Side-chain swaps in a minibinder against 5-formyltetrahydrofolate cyclo-ligase

The starting design was a three-helix, 63-residue minibinder directed at 5-formyltetrahydrofolate cyclo-ligase from Bacteroidia. Structures and outcomes alike came from computational prediction, and none was measured.

Target: MKSMAVVEKKRALRKEIAGYKRLMTQEAKHAECMICVKEIEEAEAFLESKIILAYWPLYDEIDLRPLILKWHPEKTFLLPQVAGEKLELRYFKGEDSLVPQGKYGIMEPRTEIFTKYDKVDLVLVPGLAFDHLGYRLGRGAGYYDKLLPKLYKAVKIGVGFRFQMVKEVPVEPHDEVLDIVIVPK

Starting design: MEEELTEEEIKDTLKSFAQEYKNLVETGKATEETIFEFEKRLFVFLSENQVNPQMAISFMKQQ

The two are predicted to dock like this:
Amino acid sequence: MKSMAVVEKKRALRKEIAGYKRLMTQEAKHAECMICVKEIEEAEAFLESKIILAYWPLYDEIDLRPLILKWHPEKTFLLPQVAGEKLELRYFKGEDSLVPQGKYGIMEPRTEIFTKYDKVDLVLVPGLAFDHLGYRLGRGAGYYDKLLPKLYKAVKIGVGFRFQMVKEVPVEPHDEVLDIVIVPK
Amino acid sequence: MEEELTEEEIKDTLKSFAQEYKNLVETGKATEETIFEFEKRLFVFLSENQVNPQMAISFMKQQ
């Protein structure tokens, strides 16, 4: 049973983050995305990884497309696809393997399912907020909370805009802890 | 204490977003800047109200 105090703290944090997103400009978004991509590229965990679960960015997420497109020839990228209440992992086979799910910026891989979860070396995880202890506030559906424990060998890196690093994310029992959080300095 | 939007209020707002996008396209006002601002408003609404983006897009597509 969730504490009402935790539920209300999470709600307040979601509204605070939404406020910062309203102020985001195209220029600031681009600059922060490029900083994060560079930091990920230079991280030991990325350099050593061969099989990486990334994400195709929603409008309000760090844009990993430059990273994925640059390294796709040398590394295997997987993308999540919502399937009911769970995420499936599917291969990224180039931009031509993605199809739009409507006109509002969501792309889905039309590729085979990857099921060898113990072979994933690195997970790049989006979220609404992160803290310095590695806790993450997600969008609320719990998709990554269900998926991340299955990727137990992977290094888990949260990726976000500077405003998404907060002092404290409200936590519940069994919340997953990320290994690294990358936001622009 | 802030009140959450009801499921009906969320759906009504998503219908408005779908109509706004349709109007931008149909009137020739879908520019890089207007689309950026539209997407910002849509995704801020989704995250603020804990609305799953895939479900929201599916709903809006049917409008």

Below, binder residues are spelled out and target residues take three-letter names. The binder's second helix lay along the target helix bearing Ala18, Lys21 and Arg22 and against the loop bearing Leu58 and Tyr59. All three binder helices met Tyr104, and the third also reached Ile106. Each design was built on, and compared with, the best so far, called the incumbent.

1. The first design swapped valine 44 to tyrosine and asparagine 52 to alanine. The valine, in the second helix, had rested on Ala18, Lys21 and Arg22; the loop asparagine had grazed Tyr143. The variant was predicted to associate far less readily than the starting design, with no reliable placement. Tyrosine may have been too bulky, though neither swap was isolated.

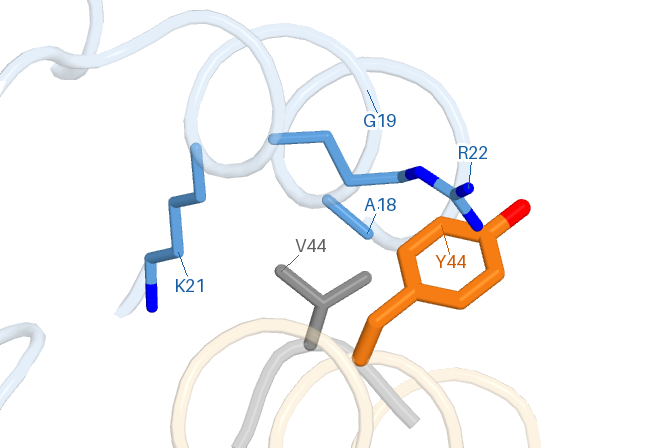
Valine 44 to tyrosine near Ala18, Lys21 and Arg22, with the old side chain gray, the new one orange and target residues blue. These views use one predicted model apiece and draw its polar contacts as dashes; the text goes by what most predictions agree on, which may be fewer bonds.

2. Phenylalanine 36 to tryptophan altered a second-helix ring that lay against Thr25, Gln26 and Tyr59. In the model, it appeared to enhance binding, and this design became the incumbent. Tryptophan kept those contacts and added Lys29, suggesting that the larger ring covered more of the surface. Methionine 1 also gained contact with Glu8.

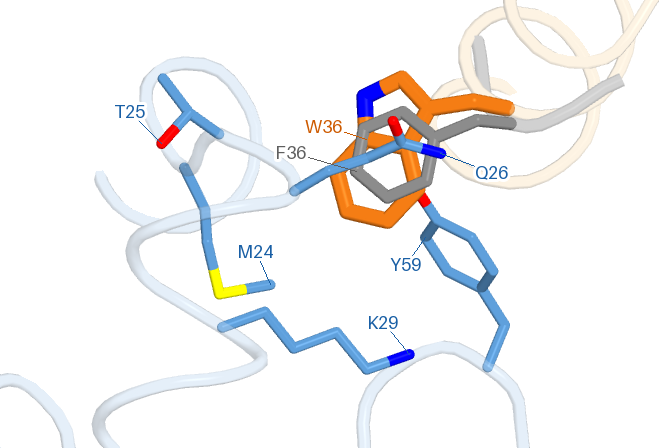
Phenylalanine 36 to tryptophan among Thr25, Gln26, Lys29 and Tyr59.

3. Alanine 18 to valine, in the first helix, accompanied phenylalanine 43 to valine, in the second. The alanine had brushed Tyr104, while the ring had leaned on Leu58, Tyr59 and Asp60. There was reason to expect much weaker binding, and no dependable complex emerged. Removing the ring plausibly left a hollow, although the other swap may have contributed.

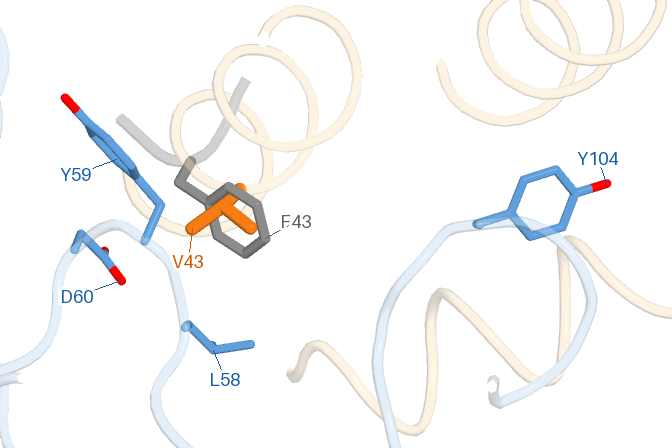
Phenylalanine 43 to valine beside Leu58, Tyr59 and Asp60.

4. Tryptophan 36 to glycine, valine 44 to arginine and serine 58 to asparagine came together. The tryptophan had covered Thr25, Gln26, Lys29 and Tyr59, the valine had met Ala18, Lys21 and Arg22, and the serine had lacked a steady partner. Predicted association fell far below the incumbent's, and the placement was uncertain. Lost aromatic packing or a positive charge facing basic residues could each have been responsible.

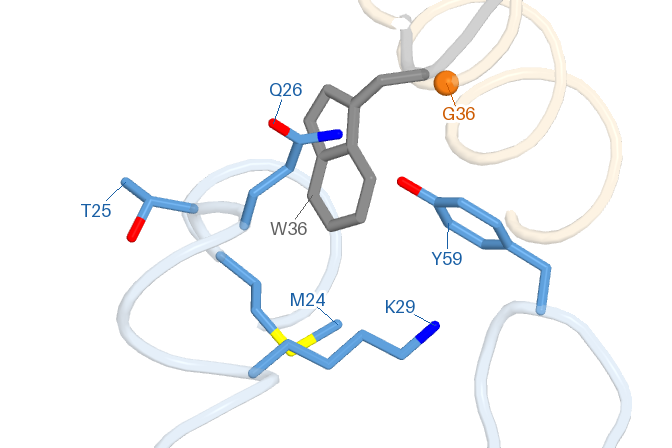
Tryptophan 36 to glycine, superimposed on the earlier pose, near Gln26, Lys29 and Tyr59.

5. This design swapped glutamate 2 to leucine, glutamate 4 to asparagine and serine 47 to proline. The N-terminal glutamates had formed salt bridges with Lys15 and Arg11, respectively; the serine had hydrogen-bonded to Lys21 and touched Leu128. Modelled binding appeared severely impaired, without a credible arrangement. Proline may have distorted the second helix, and two complementary charges were also gone.

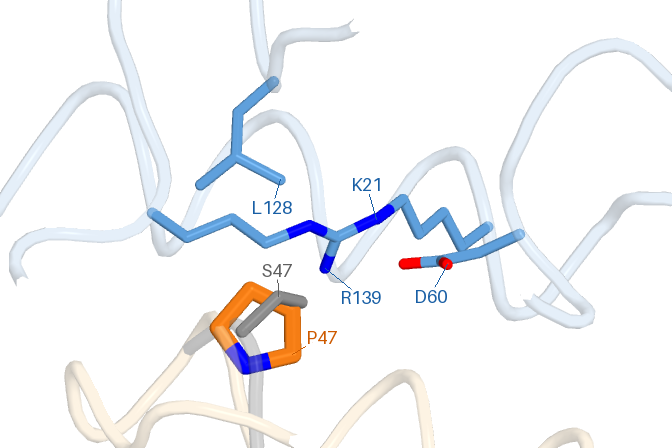
Serine 47 to proline near Lys21 and Leu128.

6. Glutamate 48 to lysine changed a second-helix residue that had touched Lys15 and Ala18 and formed a salt bridge with Arg22. This swap alone was expected to weaken binding greatly, and no trustworthy pose remained. Reversing the charge probably turned attraction to this basic helix into repulsion.

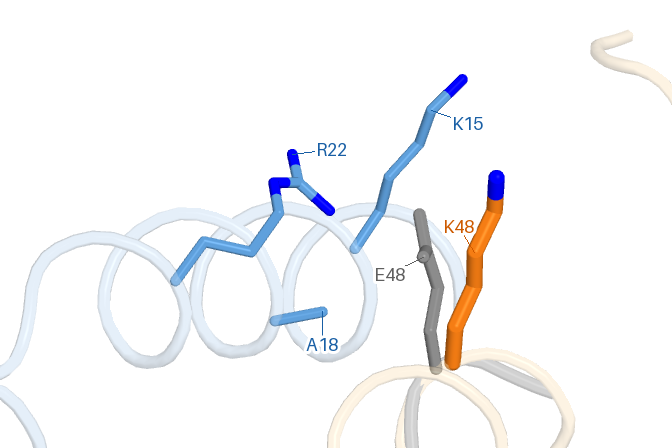
Glutamate 48 to lysine beside Lys15, Ala18 and Arg22.

7. Glutamine 54 to histidine replaced a third-helix contact with Ile106. The variant was predicted to associate about as readily as the incumbent, which stayed. Histidine met Val82 and hydrogen-bonded to Gln101 and Glu108, but the binder's N-terminus lost Glu8 and Lys15, so gains and losses may have cancelled.

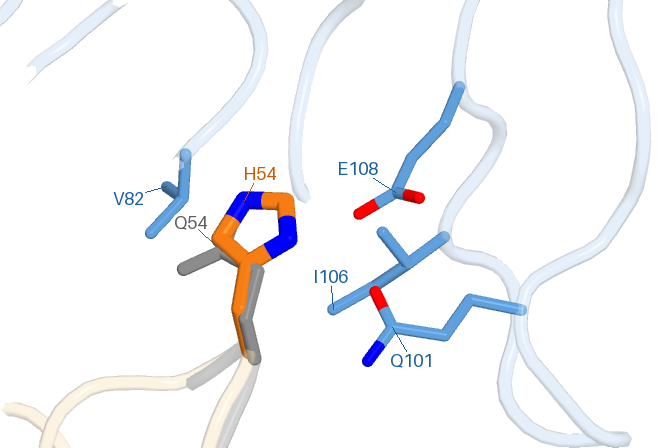
Glutamine 54 to histidine among Val82, Gln101, Ile106 and Glu108.

8. Methionine 1 to arginine, lysine 40 to leucine and glutamine 54 to threonine were combined. The methionine had touched Glu8 and the glutamine Ile106; the second-helix lysine had lain against Arg22 and Tyr59, hydrogen-bonding to the backbone of Arg22 and Met24. Computed binding appeared badly impaired, with no convincing placement. Leucine's inability to make those hydrogen bonds was one plausible cause.

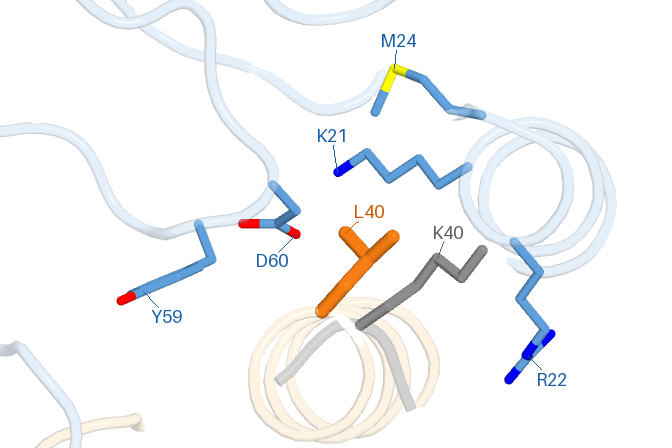
Lysine 40 to leucine near Arg22, Met24 and Tyr59.

9. The swaps were glutamate 39 to isoleucine, phenylalanine 43 to leucine and glutamine 50 to glutamate. The first two had shared Tyr59, the ring also meeting Leu58 and Asp60, while the loop glutamine had hydrogen-bonded to Arg14. Much weaker binding was to be expected, and the complex was poorly defined. Leucine perhaps could not substitute for a flat ring, though the companion swaps obscured the cause.

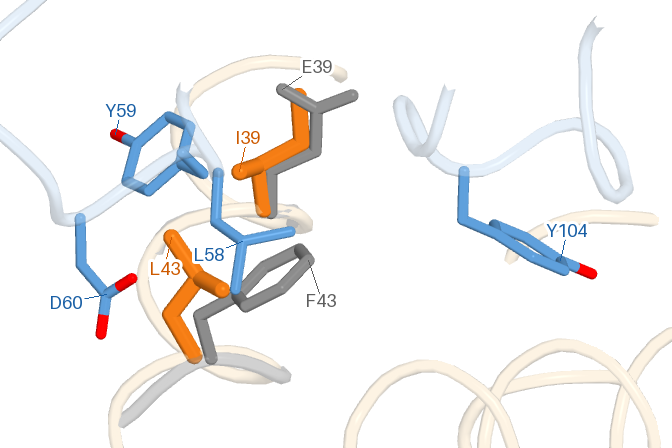
Phenylalanine 43 to leucine and glutamate 39 to isoleucine, superimposed on the earlier pose, beside Leu58, Tyr59 and Asp60.

10. Serine 47 to threonine was paired with asparagine 52 to aspartate. The serine had engaged Lys21 and Leu128, and the asparagine had only skimmed Tyr143. The variant was predicted to associate far more readily and became the incumbent. Threonine kept serine's contacts and added Ala18, which valine 44 relinquished; aspartate settled against Ala141 and Tyr143, hydrogen-bonding to the latter. The extra methyl group and the charged acceptor may both have helped.

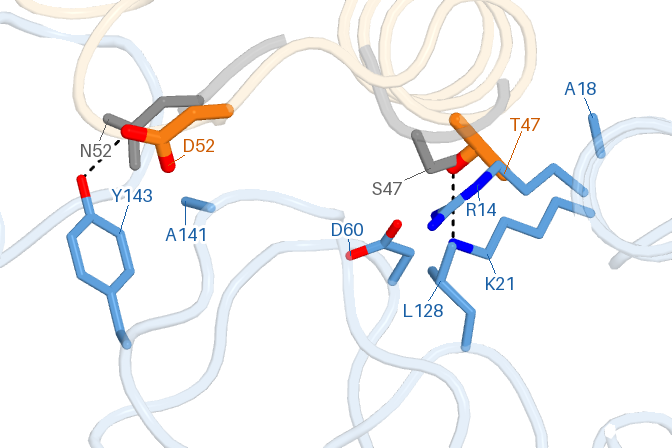
Serine 47 to threonine and asparagine 52 to aspartate, with Ala18, Lys21, Leu128, Ala141 and Tyr143.

11. Valine 44 to alanine, glutamate 48 to threonine and isoleucine 57 to arginine followed. The valine had met Lys21 and Arg22, the glutamate Ala18 and Arg22, and the third-helix isoleucine Gln101, Tyr104 and Ile106. In the model, binding appeared sharply impaired and the pose unreliable. Reduced packing, a forfeited salt bridge and a charge on a hydrophobic patch were all possible causes.

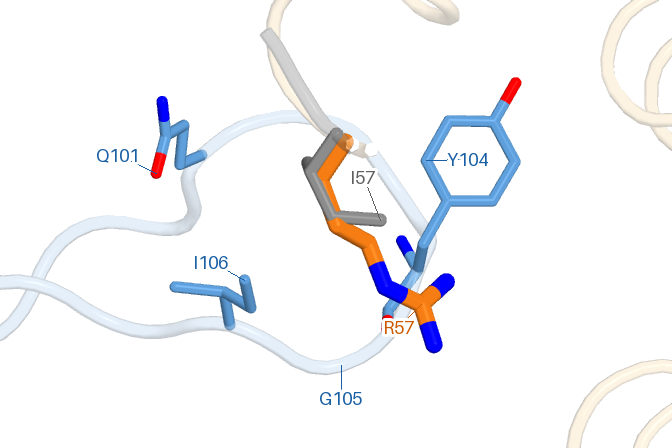
Isoleucine 57 to arginine, superimposed on the earlier pose, near Gln101, Tyr104 and Ile106.

12. This design swapped glutamine 50 to glycine, glutamine 54 to histidine and isoleucine 57 to phenylalanine. They had touched, respectively, Arg14 and Gly140; Val82 and Ile106; and Gln101, Tyr104 and Ile106. There was reason to expect stronger binding, and it became the incumbent. Glycine made only glancing contacts, histidine retained Val82 and Ile106, and phenylalanine lay on Tyr104 and Ile106. Threonine 47 gained packing against Ile17 and Lys21. An aromatic ring plausibly suited the Tyr104 patch, but its share could not be separated.

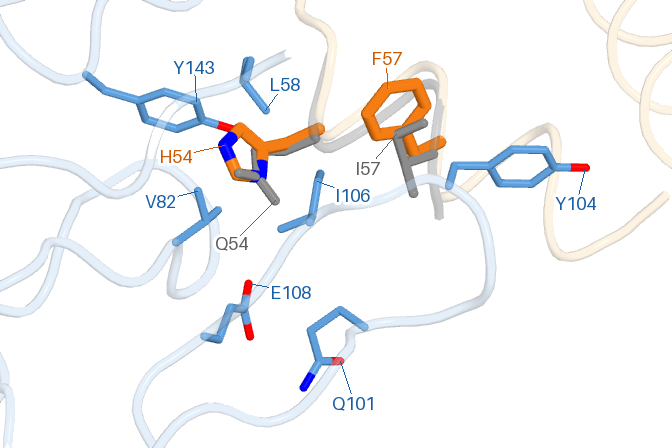
Glutamine 54 to histidine and isoleucine 57 to phenylalanine, with Val82, Tyr104 and Ile106.

13. Valine 25 to lysine altered a first-helix position without a steady target contact. The variant was predicted to associate about as readily as the incumbent and was set aside. Lysine found no lasting partner either, which probably explained the indifference.

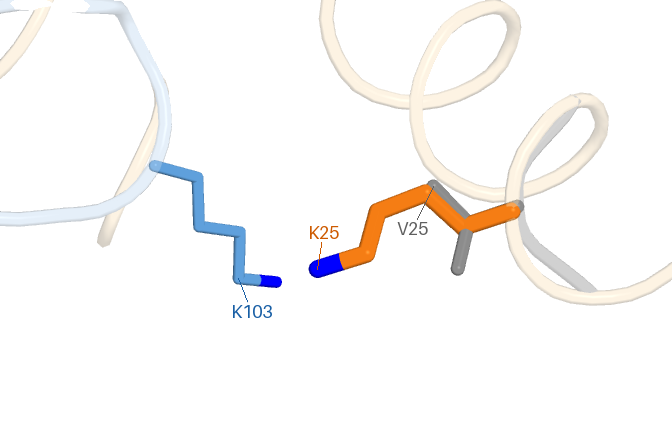
Valine 25 to lysine, shown with Lys103.

14. Lysine 61 to alanine shortened a third-helix side chain that had rested on Gly102. Modelled binding appeared essentially unaffected, so the incumbent remained. Alanine merely brushed Tyr104, suggesting that the lysine contact had been dispensable.

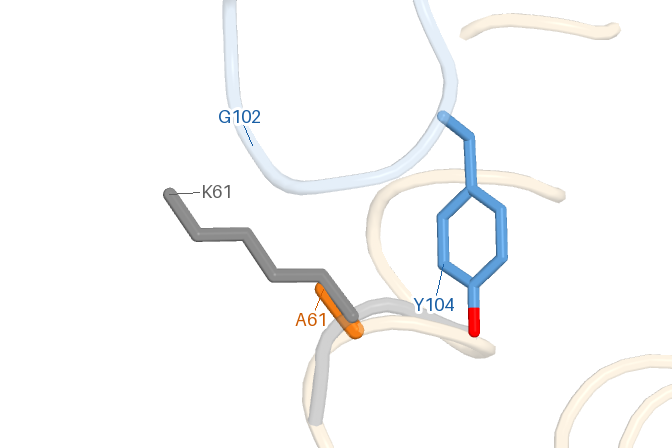
Lysine 61 to alanine near Gly102 and Tyr104.

15. Glutamate 39 to aspartate came with methionine 55 to lysine. The glutamate had lain against Tyr59, and the third-helix methionine had grazed Tyr143. Binding was expected to be neither stronger nor weaker, and the incumbent stood. The shorter acid still reached Tyr59; the lysine had no steady partner, and lysine 61 left Gly102. Both lost contacts seemed peripheral.

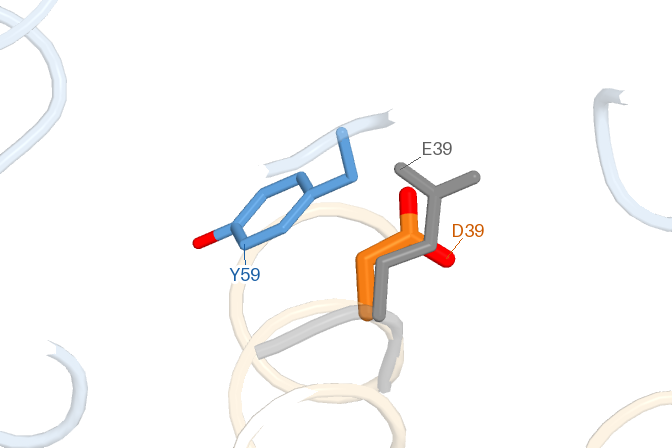
Glutamate 39 to aspartate beside Tyr59.

16. Glutamate 2 to aspartate, valine 25 to lysine and glycine 50 to alanine were combined. The glutamate had paired with Lys15, the valine had lacked a partner, and the glycine had skimmed Arg14, Arg139 and Gly140. Predicted association roughly matched that of the incumbent, which was retained. Alanine met Arg14, lysine remained unengaged and aspartate lost the salt bridge, which therefore seemed inessential.

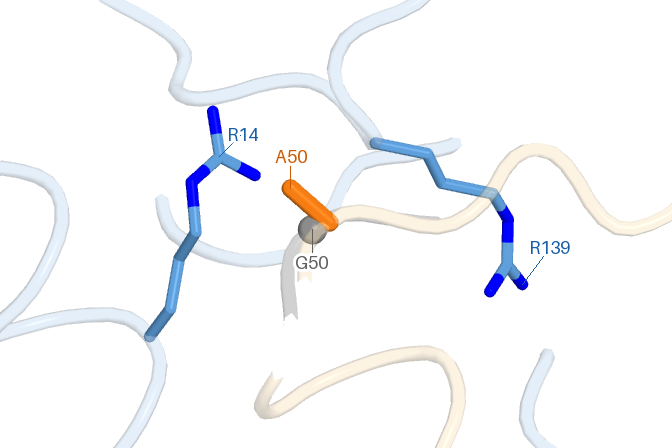
Glycine 50 to alanine near Arg14 and Arg139.

17. This design swapped threonine 13 to valine, tryptophan 36 to phenylalanine and threonine 47 to serine. Threonine 13 had made no steady contact; the tryptophan had spanned Thr25, Gln26, Lys29 and Tyr59, and threonine 47 had met Ile17, Ala18, Lys21 and Leu128. Computed binding appeared impaired, and the design was dropped. Valine stayed unengaged, phenylalanine lost Lys29, and serine kept only Lys21. The two smaller interface side chains probably packed less fully.

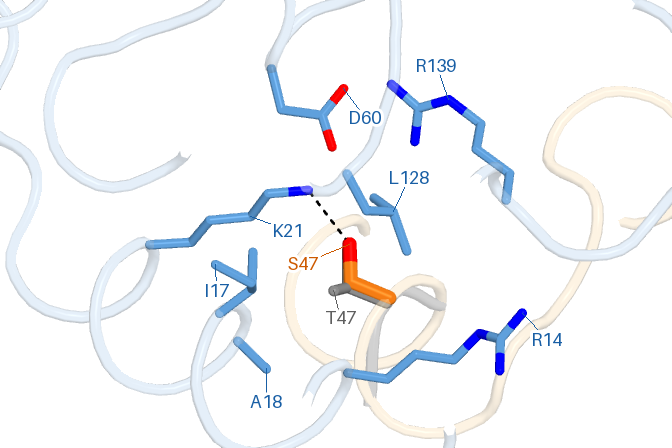
Threonine 47 to serine among Ile17, Ala18, Lys21 and Leu128.

18. Glycine 50 to alanine was made alone, where the loop had lightly touched Arg14, Arg139 and Gly140. There was reason to expect about the same binding, and the incumbent was kept. Alanine rested on Arg14 while lysine 61 left Gly102; the added methyl group seemed tolerated without benefit.

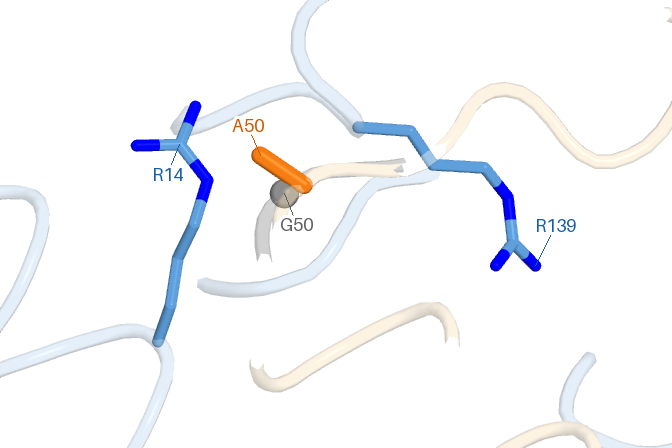
Glycine 50 to alanine, as a single swap, beside Arg14 and Arg139.

Design 12 was the best overall, with a confidently modelled interface and far better predicted binding than the start. It carried tryptophan 36, threonine 47, glycine 50, aspartate 52, histidine 54 and phenylalanine 57.

Final design: MEEELTEEEIKDTLKSFAQEYKNLVETGKATEETIWEFEKRLFVFLTENGVDPHMAFSFMKQQ

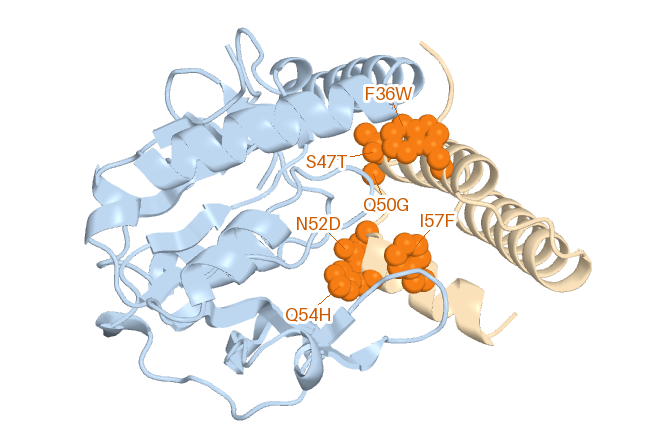
The final complex, with the target pale blue, the binder pale orange and side chains differing from the start as orange spheres.

The predictions favored a second helix with a large aromatic at position 36, reaching from Tyr59 to Lys29, and an acid at 48 facing Arg22; single swaps supported both. Combined swaps pointed less directly to lysine 40 for hydrogen bonds to the target backbone, phenylalanine 43 against Leu58 and Tyr59, a compact valine 44, and threonine 47, offering Lys21 a hydroxyl while packing nearby. Beyond that helix, they favored aspartate 52 at Tyr143 and phenylalanine 57 on Tyr104 and Ile106. Positions 2, 25, 39, 50, 54, 55 and 61 tolerated some change. The clearest thing to avoid was a positive charge at 48. Smaller side chains at 36 or 43, tyrosine, arginine or alanine at 44, leucine at 40, proline at 47 and arginine at 57 were also suspect, having appeared in combinations predicted to bind less well.